Target, a pentapeptide repeat-containing protein from Millionella massiliensis: MERTLFTGSVLRECFFSECDLAEADFSECDLERTLFEQCRLEGADFRAAFAFTIDPAVNRMRGARFSRGGLEGLLTQFGLRIEE

Starting binder, a nanobody of 126 residues: QVQLVESGGGLVQAGDSLRLSCAASGRTFSSYGMGWFRQALGKEREFVAVIGARGGYTYYTDSVKGRFTISRDNAKNTVYLQMNSLKPEDTAVYYCARFPKGEVYSMSDSGGYDYWGQGTQVTVSS

Predicted starting complex, target first:
């Protein structure tokens, strides 16, 4: 998949299964309820992406980029109580 | 090449439960996401639920949320749909379908799924 196909896209309730997304730019993408499963996400940029939930245990994510405010999207599978 | 065969449909009363099964033939079932769709008489096929290949991710259309549960047993190459608190509006032919790899589609886009079963009829009377 080409990197530029995602910038500014609404990608809600999508399924990325075994996709090569290395270095993909998800800037301005709404990823609510979207599943990434067994994807290559090395170096992918989620710093300006919204509403994502991505399980690091089932994707290749070395070097993927996140904002500090977005890190909760990597923890959803653990059922944590994240409080202010 | 894959075959998907649904079973478990039937005629039930409102409020009853049914469990649908979808048996998959072929290699590598455990590496594919799977979905359930349904089609009522005179209506378009609609999305019901999807489950990720690992079984940890599920997503449901709003009208069945809290009543239906999708699950899978990868050792048996089978996907299930547990349907509780059935309503007459749930009457439809239910289809299981396989989600492809390497491309992205909306989970609700029936055109994105690459293999389909023949369907099983569920009829819920008042």
């Amino acid at each position: 998949m080409e990197r530029t196909l995602f910038t500014g896209s609404v990608l809600r309730e999508c399924f990325f299964s075994e996709c090569d997304l290395a270095e993909a730019d998800f800037s301005e993408c709404d990823l609510e309820r979207t599943l990434f499963e067994q994807c290559r996400l090395e170096g992918a940029d989620f710093r300006a992406a919204f509403a994502f939930t991505i399980d690091p245990a089932v994707n290749r994510m070395r070097g993927a980029r996140f904002s500090r405010g977005g890190l909760e999207g990597l923890l959803t599978q653990f059922g944590l109580r994240i409080e202010e | 090449q894959v075959q998907l065969v649904e079973s478990g449909g039937g005629l039930v009363q409102a409020g009853d439960s049914l469990r649908l099964s979808c048996a998959a033939s072929g290699r590598t079932f455990s590496s594919y996401g799977m979905g359930w769709f349904r089609q009522a008489l005179g209506k378009e096929r609609e999305f019901v639920a999807v489950i990720g290949a690992r079984g940890g991710y599920t997503y449901y259309t709003d009208s069945v949320k809290g009543r239906f549960t999708i699950s899978r047993d990868n050792a048996k190459n089978t996907v299930y749909l547990q349907m509780n608190s059935l309503k007459p509006e749930d009457t439809a032919v239910y289809y299981c379908a396989r989600f492809p790899k390497g491309e992205v589609y909306s989970m609700s886009d029936s055109g994105g799924y690459d293999y389909w079963g023949q369907g099983t009829q569920v009829t819920v009377s008042s």

The site centres on the target strand from Cys14 to Ser17, with strand residues Leu35 and Glu37 and the surrounding loops. The binder's CDR3 forms backbone hydrogen bonds with target Glu13, Phe15 and Ser17, while CDR2 lies against target Glu13, Phe15, Arg33, Leu35 and Glu37. Numbering is sequential along each chain and follows no antibody scheme. Every structure here, and every gain, loss or tie, is a computational estimate rather than a measurement.

Design 1 makes the change p.Tyr57Ile in CDR2, where the tyrosine hydrogen bonds to the backbone of target Arg33 and rests on Leu35. This is expected to lower affinity relative to the starting binder, which remains the running best. Isoleucine touches target Leu35 and Glu37 but cannot make the hydrogen bond, and binder Met107 loses contact with target Phe15. Hydrophobic packing alone seems a poor substitute for a ring with a polar tip.

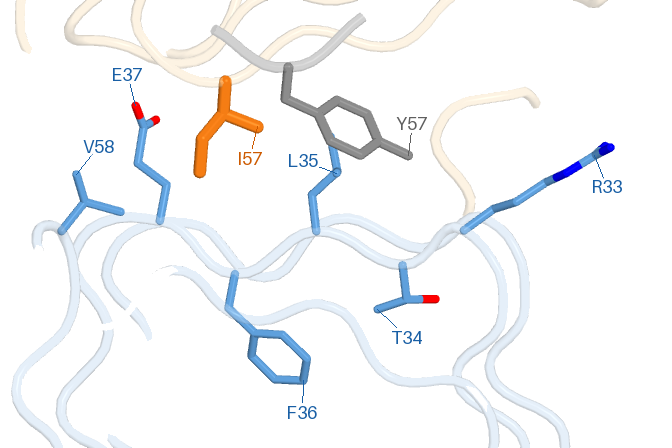
The change p.Tyr57Ile near target Arg33, Leu35 and Glu37, with the old side chain gray, the new one orange and target residues blue. Throughout, dashed lines are the polar contacts of just the one model drawn; the description keeps to bonds found in a majority of the models.

Design 2 tries p.Tyr59Lys, replacing a CDR2 ring that lies against target Glu13 and Arg33 and hydrogen bonds to the glutamate. Carrying it, the binder is predicted to attach far less firmly. No reliable bound structure emerges. Lysine could in principle pair with the glutamate, but it probably cannot replace the flat surface offered to both target side chains.

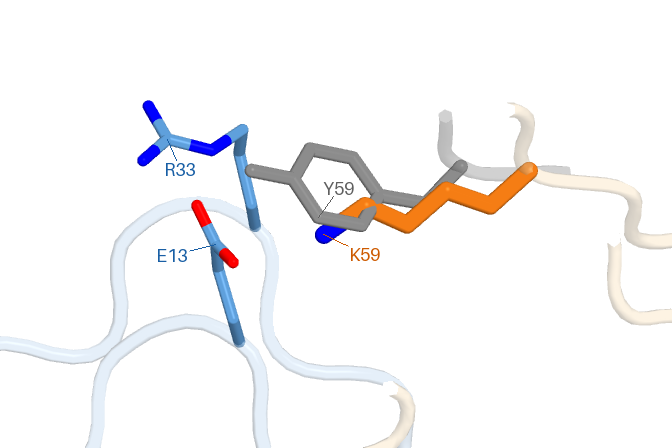
The change p.Tyr59Lys beside target Glu13 and Arg33.

Design 3 moves to CDR3 with p.Met107Leu. The methionine shares a backbone hydrogen bond with target Glu13 and nestles among Glu13, Cys14, Phe15 and Leu35. Introduced into the running best, the change produces a large predicted loss in binding, and the binder's placement becomes uncertain. Leucine is similarly hydrophobic but branched, so this spot may need methionine's slender, flexible chain.

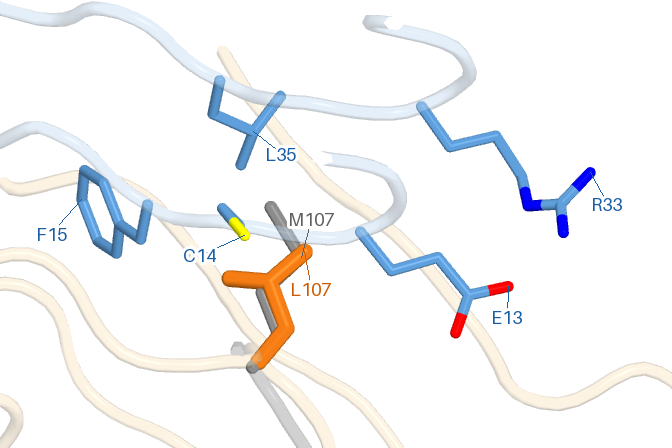
The change p.Met107Leu among target Glu13, Cys14, Phe15 and Leu35.

Design 4 combines p.Phe99Asp, p.Glu103Val and p.Val104Leu in CDR3. Binder Phe99 sits on target Phe15, Glu103 only grazes the target, and Val104 contacts target Met1, Cys14 and Phe16. With these applied, computed binding is greatly reduced, and there is no dependable model of the complex. Putting a charge against target Phe15 is plausibly costly, but the three effects cannot be separated here.

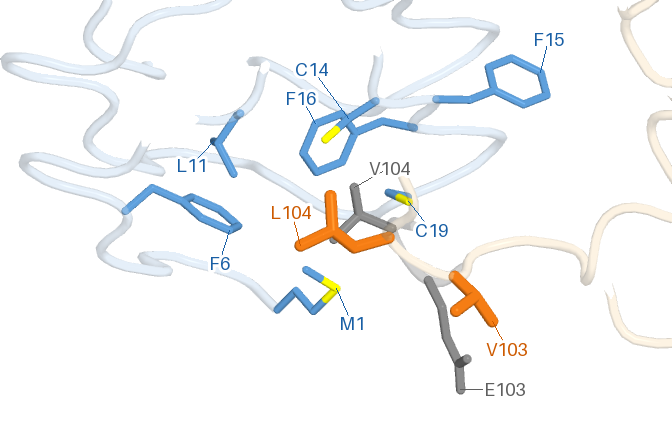
The changes p.Val104Leu and p.Glu103Val near target Met1, Cys14, Phe15 and Phe16.

Design 5 takes p.Val104Leu alone, lengthening the side chain that meets target Met1, Cys14 and Phe16. Introducing it sharply decreases predicted affinity. Leucine keeps target Cys14 and Phe16 but loses Met1. Elsewhere, binder Ser106 gains a hydrogen bond to the target Glu13 backbone and binder Met107 reaches target Thr34, without making up the loss. The space appears sized for valine, and this change could account for much of design 4's result.

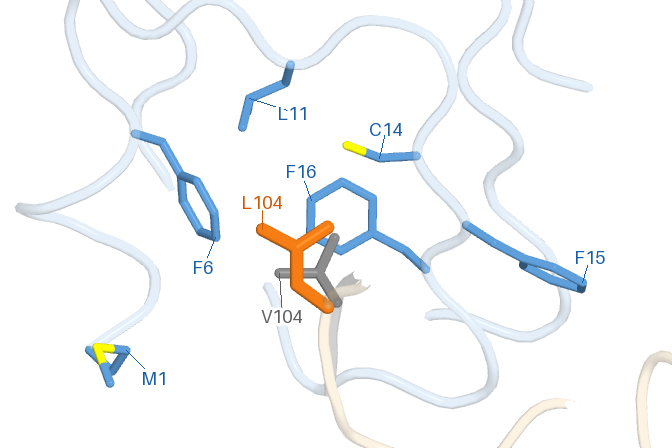
The change p.Val104Leu beside target Met1, Cys14 and Phe16.

Design 6 brings together p.Tyr57Asp, p.Tyr59Arg and p.Phe99Met, replacing the rings that cover target Arg33 and Leu35, Glu13 and Arg33, and Phe15, respectively. For this variant, the modelled interface binds worse. Binder Asp57 still touches target Leu35 but loses its hydrogen bond and approaches the like charge of target Asp55. Binder Arg59 leaves target Glu13 and bonds to the backbone of Arg33 and Thr34. Binder Met99 stays on target Phe15, though Met107 slips off it. Repulsion and lost aromatic surface may both contribute.

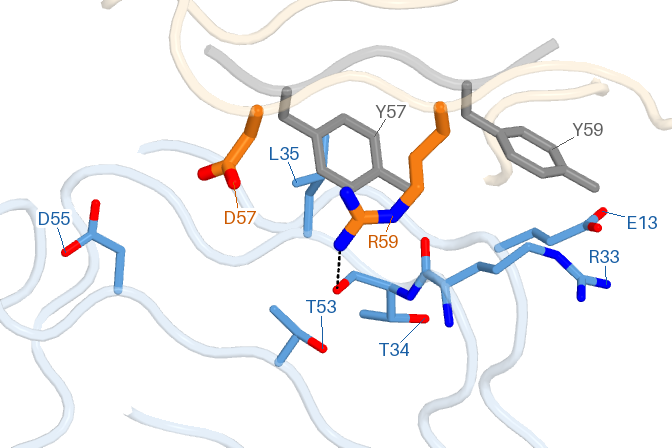
The changes p.Tyr59Arg and p.Tyr57Asp near target Glu13, Arg33, Thr34, Leu35 and Asp55.

Design 7 introduces p.Gly55Thr at a CDR2 position with no persistent target contact. The change is expected to raise affinity, and this design becomes the running best. Threonine packs against target Leu35, Glu37 and Val58 and hydrogen bonds to Glu37 through both backbone and side chain, although binder Val50 eases away from target Phe15. A methyl group and a hydroxyl likely suit this patch, where hydrophobic side chains adjoin a carboxylate.

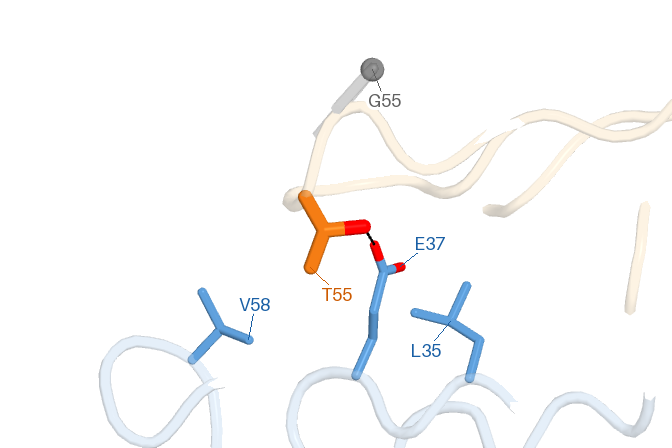
The change p.Gly55Thr near target Leu35, Glu37 and Val58, with the old binder laid onto the new pose.

Design 8 adds p.Tyr105Phe to the Thr55 binder, removing the hydroxyl from a CDR3 residue whose contact is a backbone hydrogen bond with target Phe15. The binder is then predicted to attach less firmly. That bond survives, binder Val104 loses target Met1, and binder Tyr59 regains a hydrogen bond to target Glu13 that the running best lacks. These contacts do not explain why the hydroxyl matters.

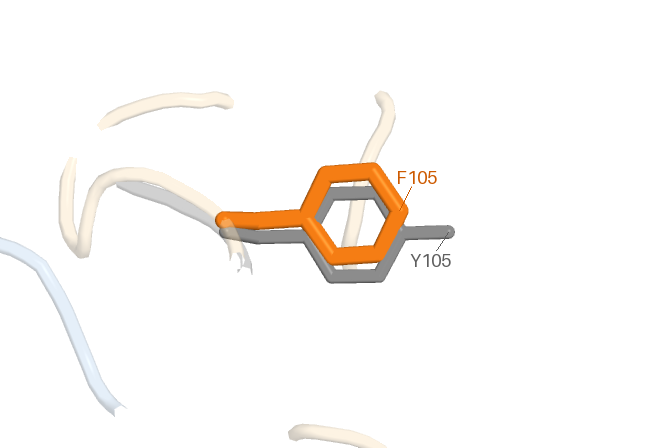
The change p.Tyr105Phe, with no target residue close enough to be drawn.

Design 9 groups p.Gly52Ala, p.Lys101Arg and p.Tyr105Asp. Binder Gly52 brushes target Phe15, Leu35 and Glu37, Lys101 forms a salt bridge with target Glu18, and Tyr105 pairs with the target Phe15 backbone. Together the changes produce a large loss in computed binding, with no trustworthy placement of the binder. Crowding at position 52, altered salt bridge geometry and loss of the ring at 105 are all possible causes.

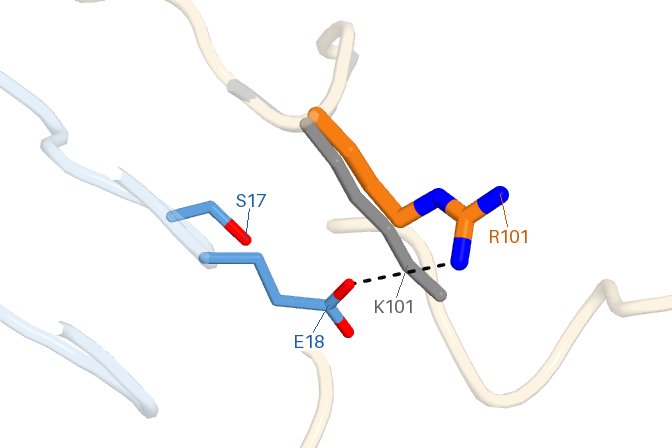
The change p.Lys101Arg beside target Ser17 and Glu18.

Design 10 tests p.Phe99Trp, enlarging the CDR3 ring that rests on target Phe15. With it applied, predicted binding is reduced. Tryptophan keeps the packing and adds a hydrogen bond to the target Phe15 backbone, while binder Val104 loses target Met1. The larger ring may nudge the loop out of position, costing more than the new bond returns.

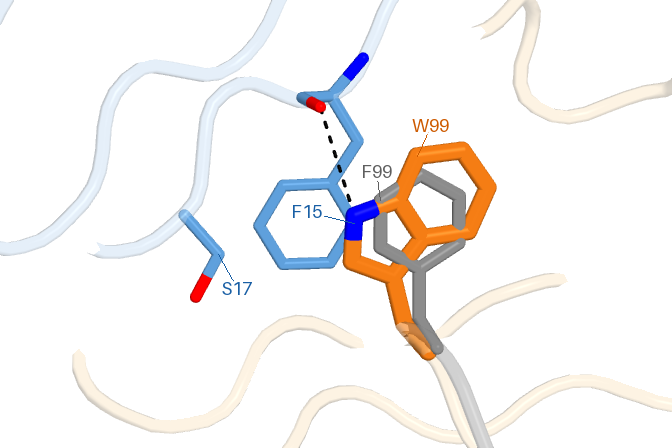
The change p.Phe99Trp beside target Phe15 and Ser17.

Design 11 makes three conservative changes, p.Tyr59Phe, p.Val104Ile and p.Ser106Thr. In the running best, Tyr59 lies on target Glu13 and Arg33, Val104 meets target Met1, Cys14 and Phe16, and Ser106 skims target Glu13 and Cys14. Introducing the set decreases modelled affinity. Phe59 keeps the same partners, Thr106 stays marginal and binder Arg54 gains contact with target Glu37. Ile104 holds target Phe16 but trades Met1 and Cys14 for Phe6. That shift fits a tight space at 104, though no single change can be blamed.

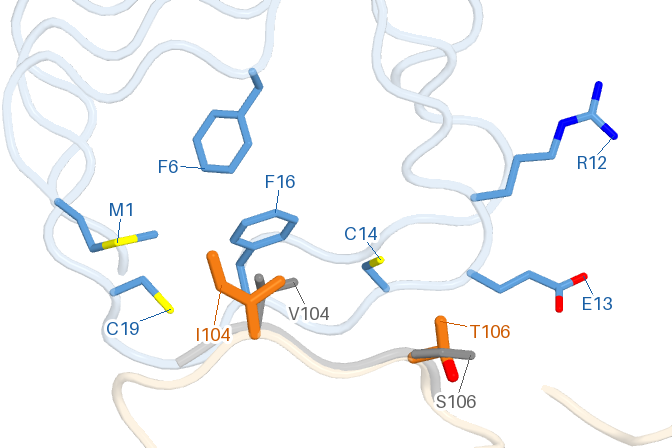
The changes p.Val104Ile and p.Ser106Thr near target Met1, Phe6, Glu13, Cys14 and Phe16.

Design 12 isolates p.Tyr105Asp, at the residue that pairs with the target Phe15 backbone. For this variant, the interface is predicted to bind far worse. The backbone bond persists and, as in design 8, binder Val104 loses target Met1 while binder Tyr59 bonds to target Glu13. Such similar contacts cannot explain the larger drop, so the ring may help support CDR3 itself. This change could underlie much of design 9's loss.

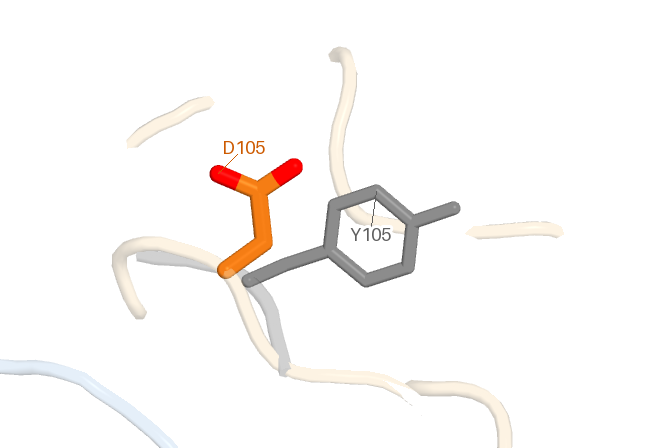
The change p.Tyr105Asp, with no target residue near enough to show.

Design 13 places p.Gly102Lys in CDR3, where glycine shares a backbone hydrogen bond with target Ser17. The change is expected to lower affinity. Lysine preserves the bond and touches target Glu18 without forming a salt bridge, and binder Val104 again loses target Met1. The loop may depend on backbone angles that glycine adopts most easily.

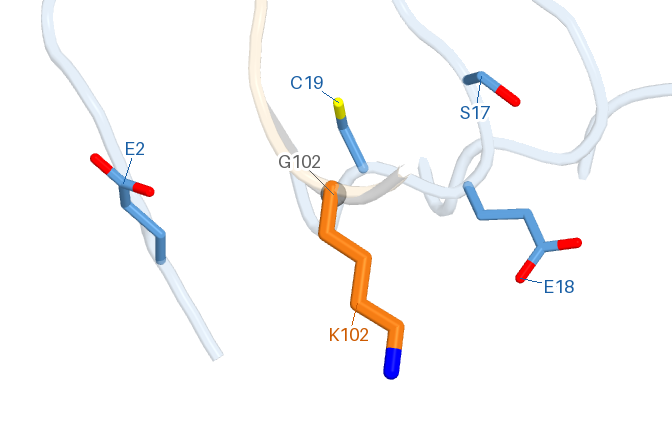
The change p.Gly102Lys near target Ser17 and Glu18.

Design 14 applies p.Ser106Arg to the CDR3 serine that makes only faint contact with target Glu13 and Cys14. Carrying it, the binder is predicted to attach more firmly, and Arg106 joins Thr55 in the running best. Arginine hydrogen bonds to the backbone of target Val10 and Arg12. Its length and several hydrogen bond donors probably let it reach carbonyls in this target loop that serine cannot.

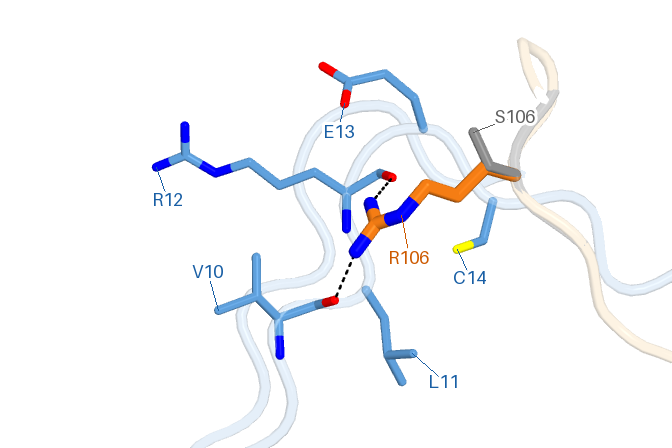
The change p.Ser106Arg along target Val10, Leu11, Arg12, Glu13 and Cys14.

Design 15 tries p.Val50Ile in CDR2, where valine now only grazes target Phe15. Introduced into the running best, it produces essentially no net change in predicted binding and is not kept. Isoleucine restores packing on target Phe15, but binder Met107 loses target Leu35, so the two effects may cancel.

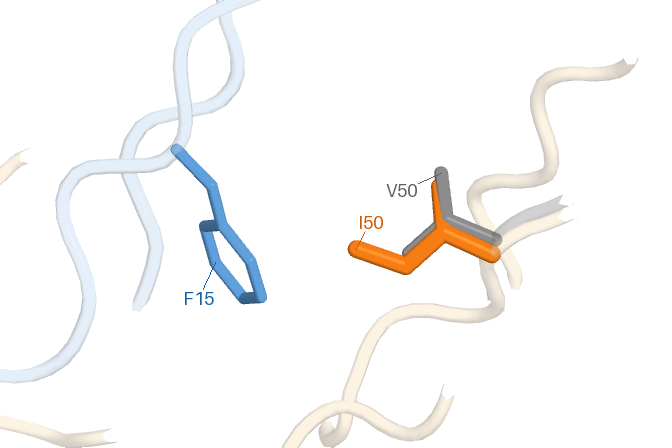
The change p.Val50Ile beside target Phe15.

Design 16 makes p.Tyr105Trp, again at the backbone partner of target Phe15. With it applied, computed binding is roughly maintained, and the running best keeps its tyrosine. The backbone bond is unchanged and no new contact appears. Tyrosine and tryptophan both offer a large ring with a hydrogen bond donor, a combination that phenylalanine and aspartate lack and that may steady the loop.

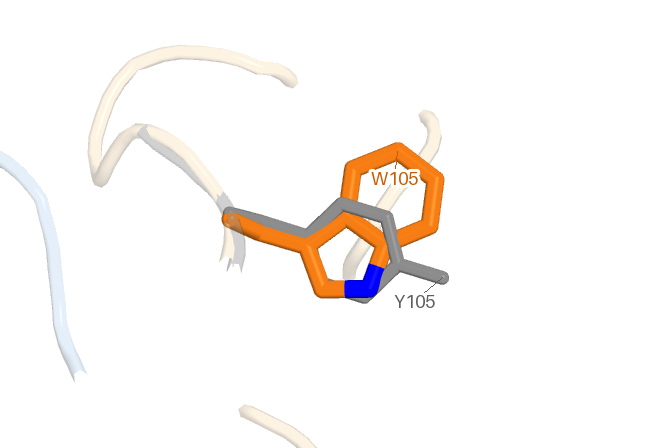
The change p.Tyr105Trp, with no target residue within drawing distance.

Design 17 combines p.Val50Ile, p.Arg54Tyr and p.Pro100Ser. Binder Val50 and Pro100 lightly touch target Phe15 and Ser17, respectively. Binder Arg54 bonds through its backbone to target Glu37 and both packs against and hydrogen bonds to Gln38. Introducing the three increases predicted affinity, giving a new running best. Tyr54 keeps the backbone bond and gives up the bond to target Gln38, but spreads across Glu37, Gln38 and Val58. Ile50 packs against target Phe15, Ser100 remains peripheral, and binder Tyr57 gains packing on target Arg33. The broad ring at 54 is a plausible contributor, since p.Val50Ile alone is neutral, but it is never tested apart from the other two.

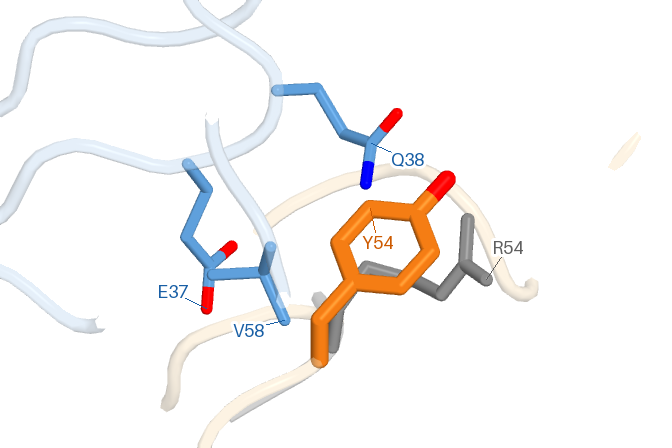
The change p.Arg54Tyr against target Glu37, Gln38 and Val58.

Design 17 is the best overall, carrying p.Val50Ile, p.Arg54Tyr, p.Gly55Thr, p.Pro100Ser and p.Ser106Arg. Its interface is modelled with confidence, and it is predicted to bind far better than the starting binder.

Its sequence is: QVQLVESGGGLVQAGDSLRLSCAASGRTFSSYGMGWFRQALGKEREFVAIIGAYTGYTYYTDSVKGRFTISRDNAKNTVYLQMNSLKPEDTAVYYCARFSKGEVYRMSDSGGYDYWGQGTQVTVSS

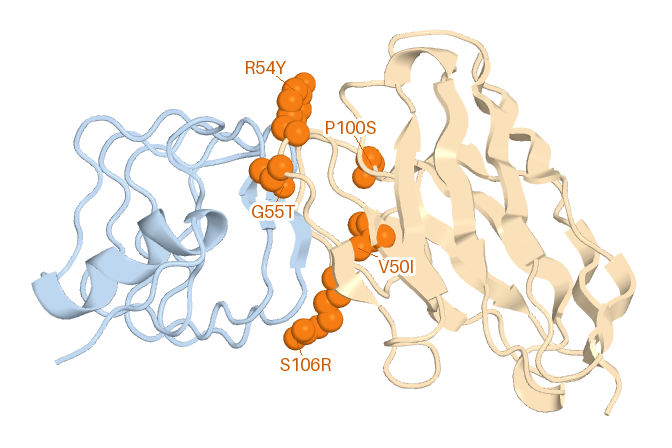
The whole final complex, with the target pale blue, the binder pale orange and side chains that differ from the start as orange spheres.

For this target, the predictions favor preserving the CDR3 core. Binder positions 102, 105 and 107 pair with the backbone of target Ser17, Phe15 and Glu13, and do best with glycine, tyrosine or tryptophan, and methionine, respectively. Valine at 104 fits against target Cys14 and Phe16, and phenylalanine at 99 covers target Phe15. Lys101 supplies the salt bridge to target Glu18, though it is never varied alone. In CDR2, tyrosines at 57 and 59 are preferred over target Glu13, Arg33 and Leu35, and position 50 accepts valine or isoleucine.

The clearest predicted gains come from positions that start with little contact: a small, partly polar threonine at 55 for target Glu37 and Val58, and a long arginine at 106 for the backbone of target Val10 and Arg12. Tyrosine at 54 is favored as part of its combination. The predictions argue against extra bulk at 99, 102 or 104, leucine at 107, aspartate or phenylalanine at 105, and non-aromatic replacements at 57 or 59, perhaps especially an acid near target Asp55.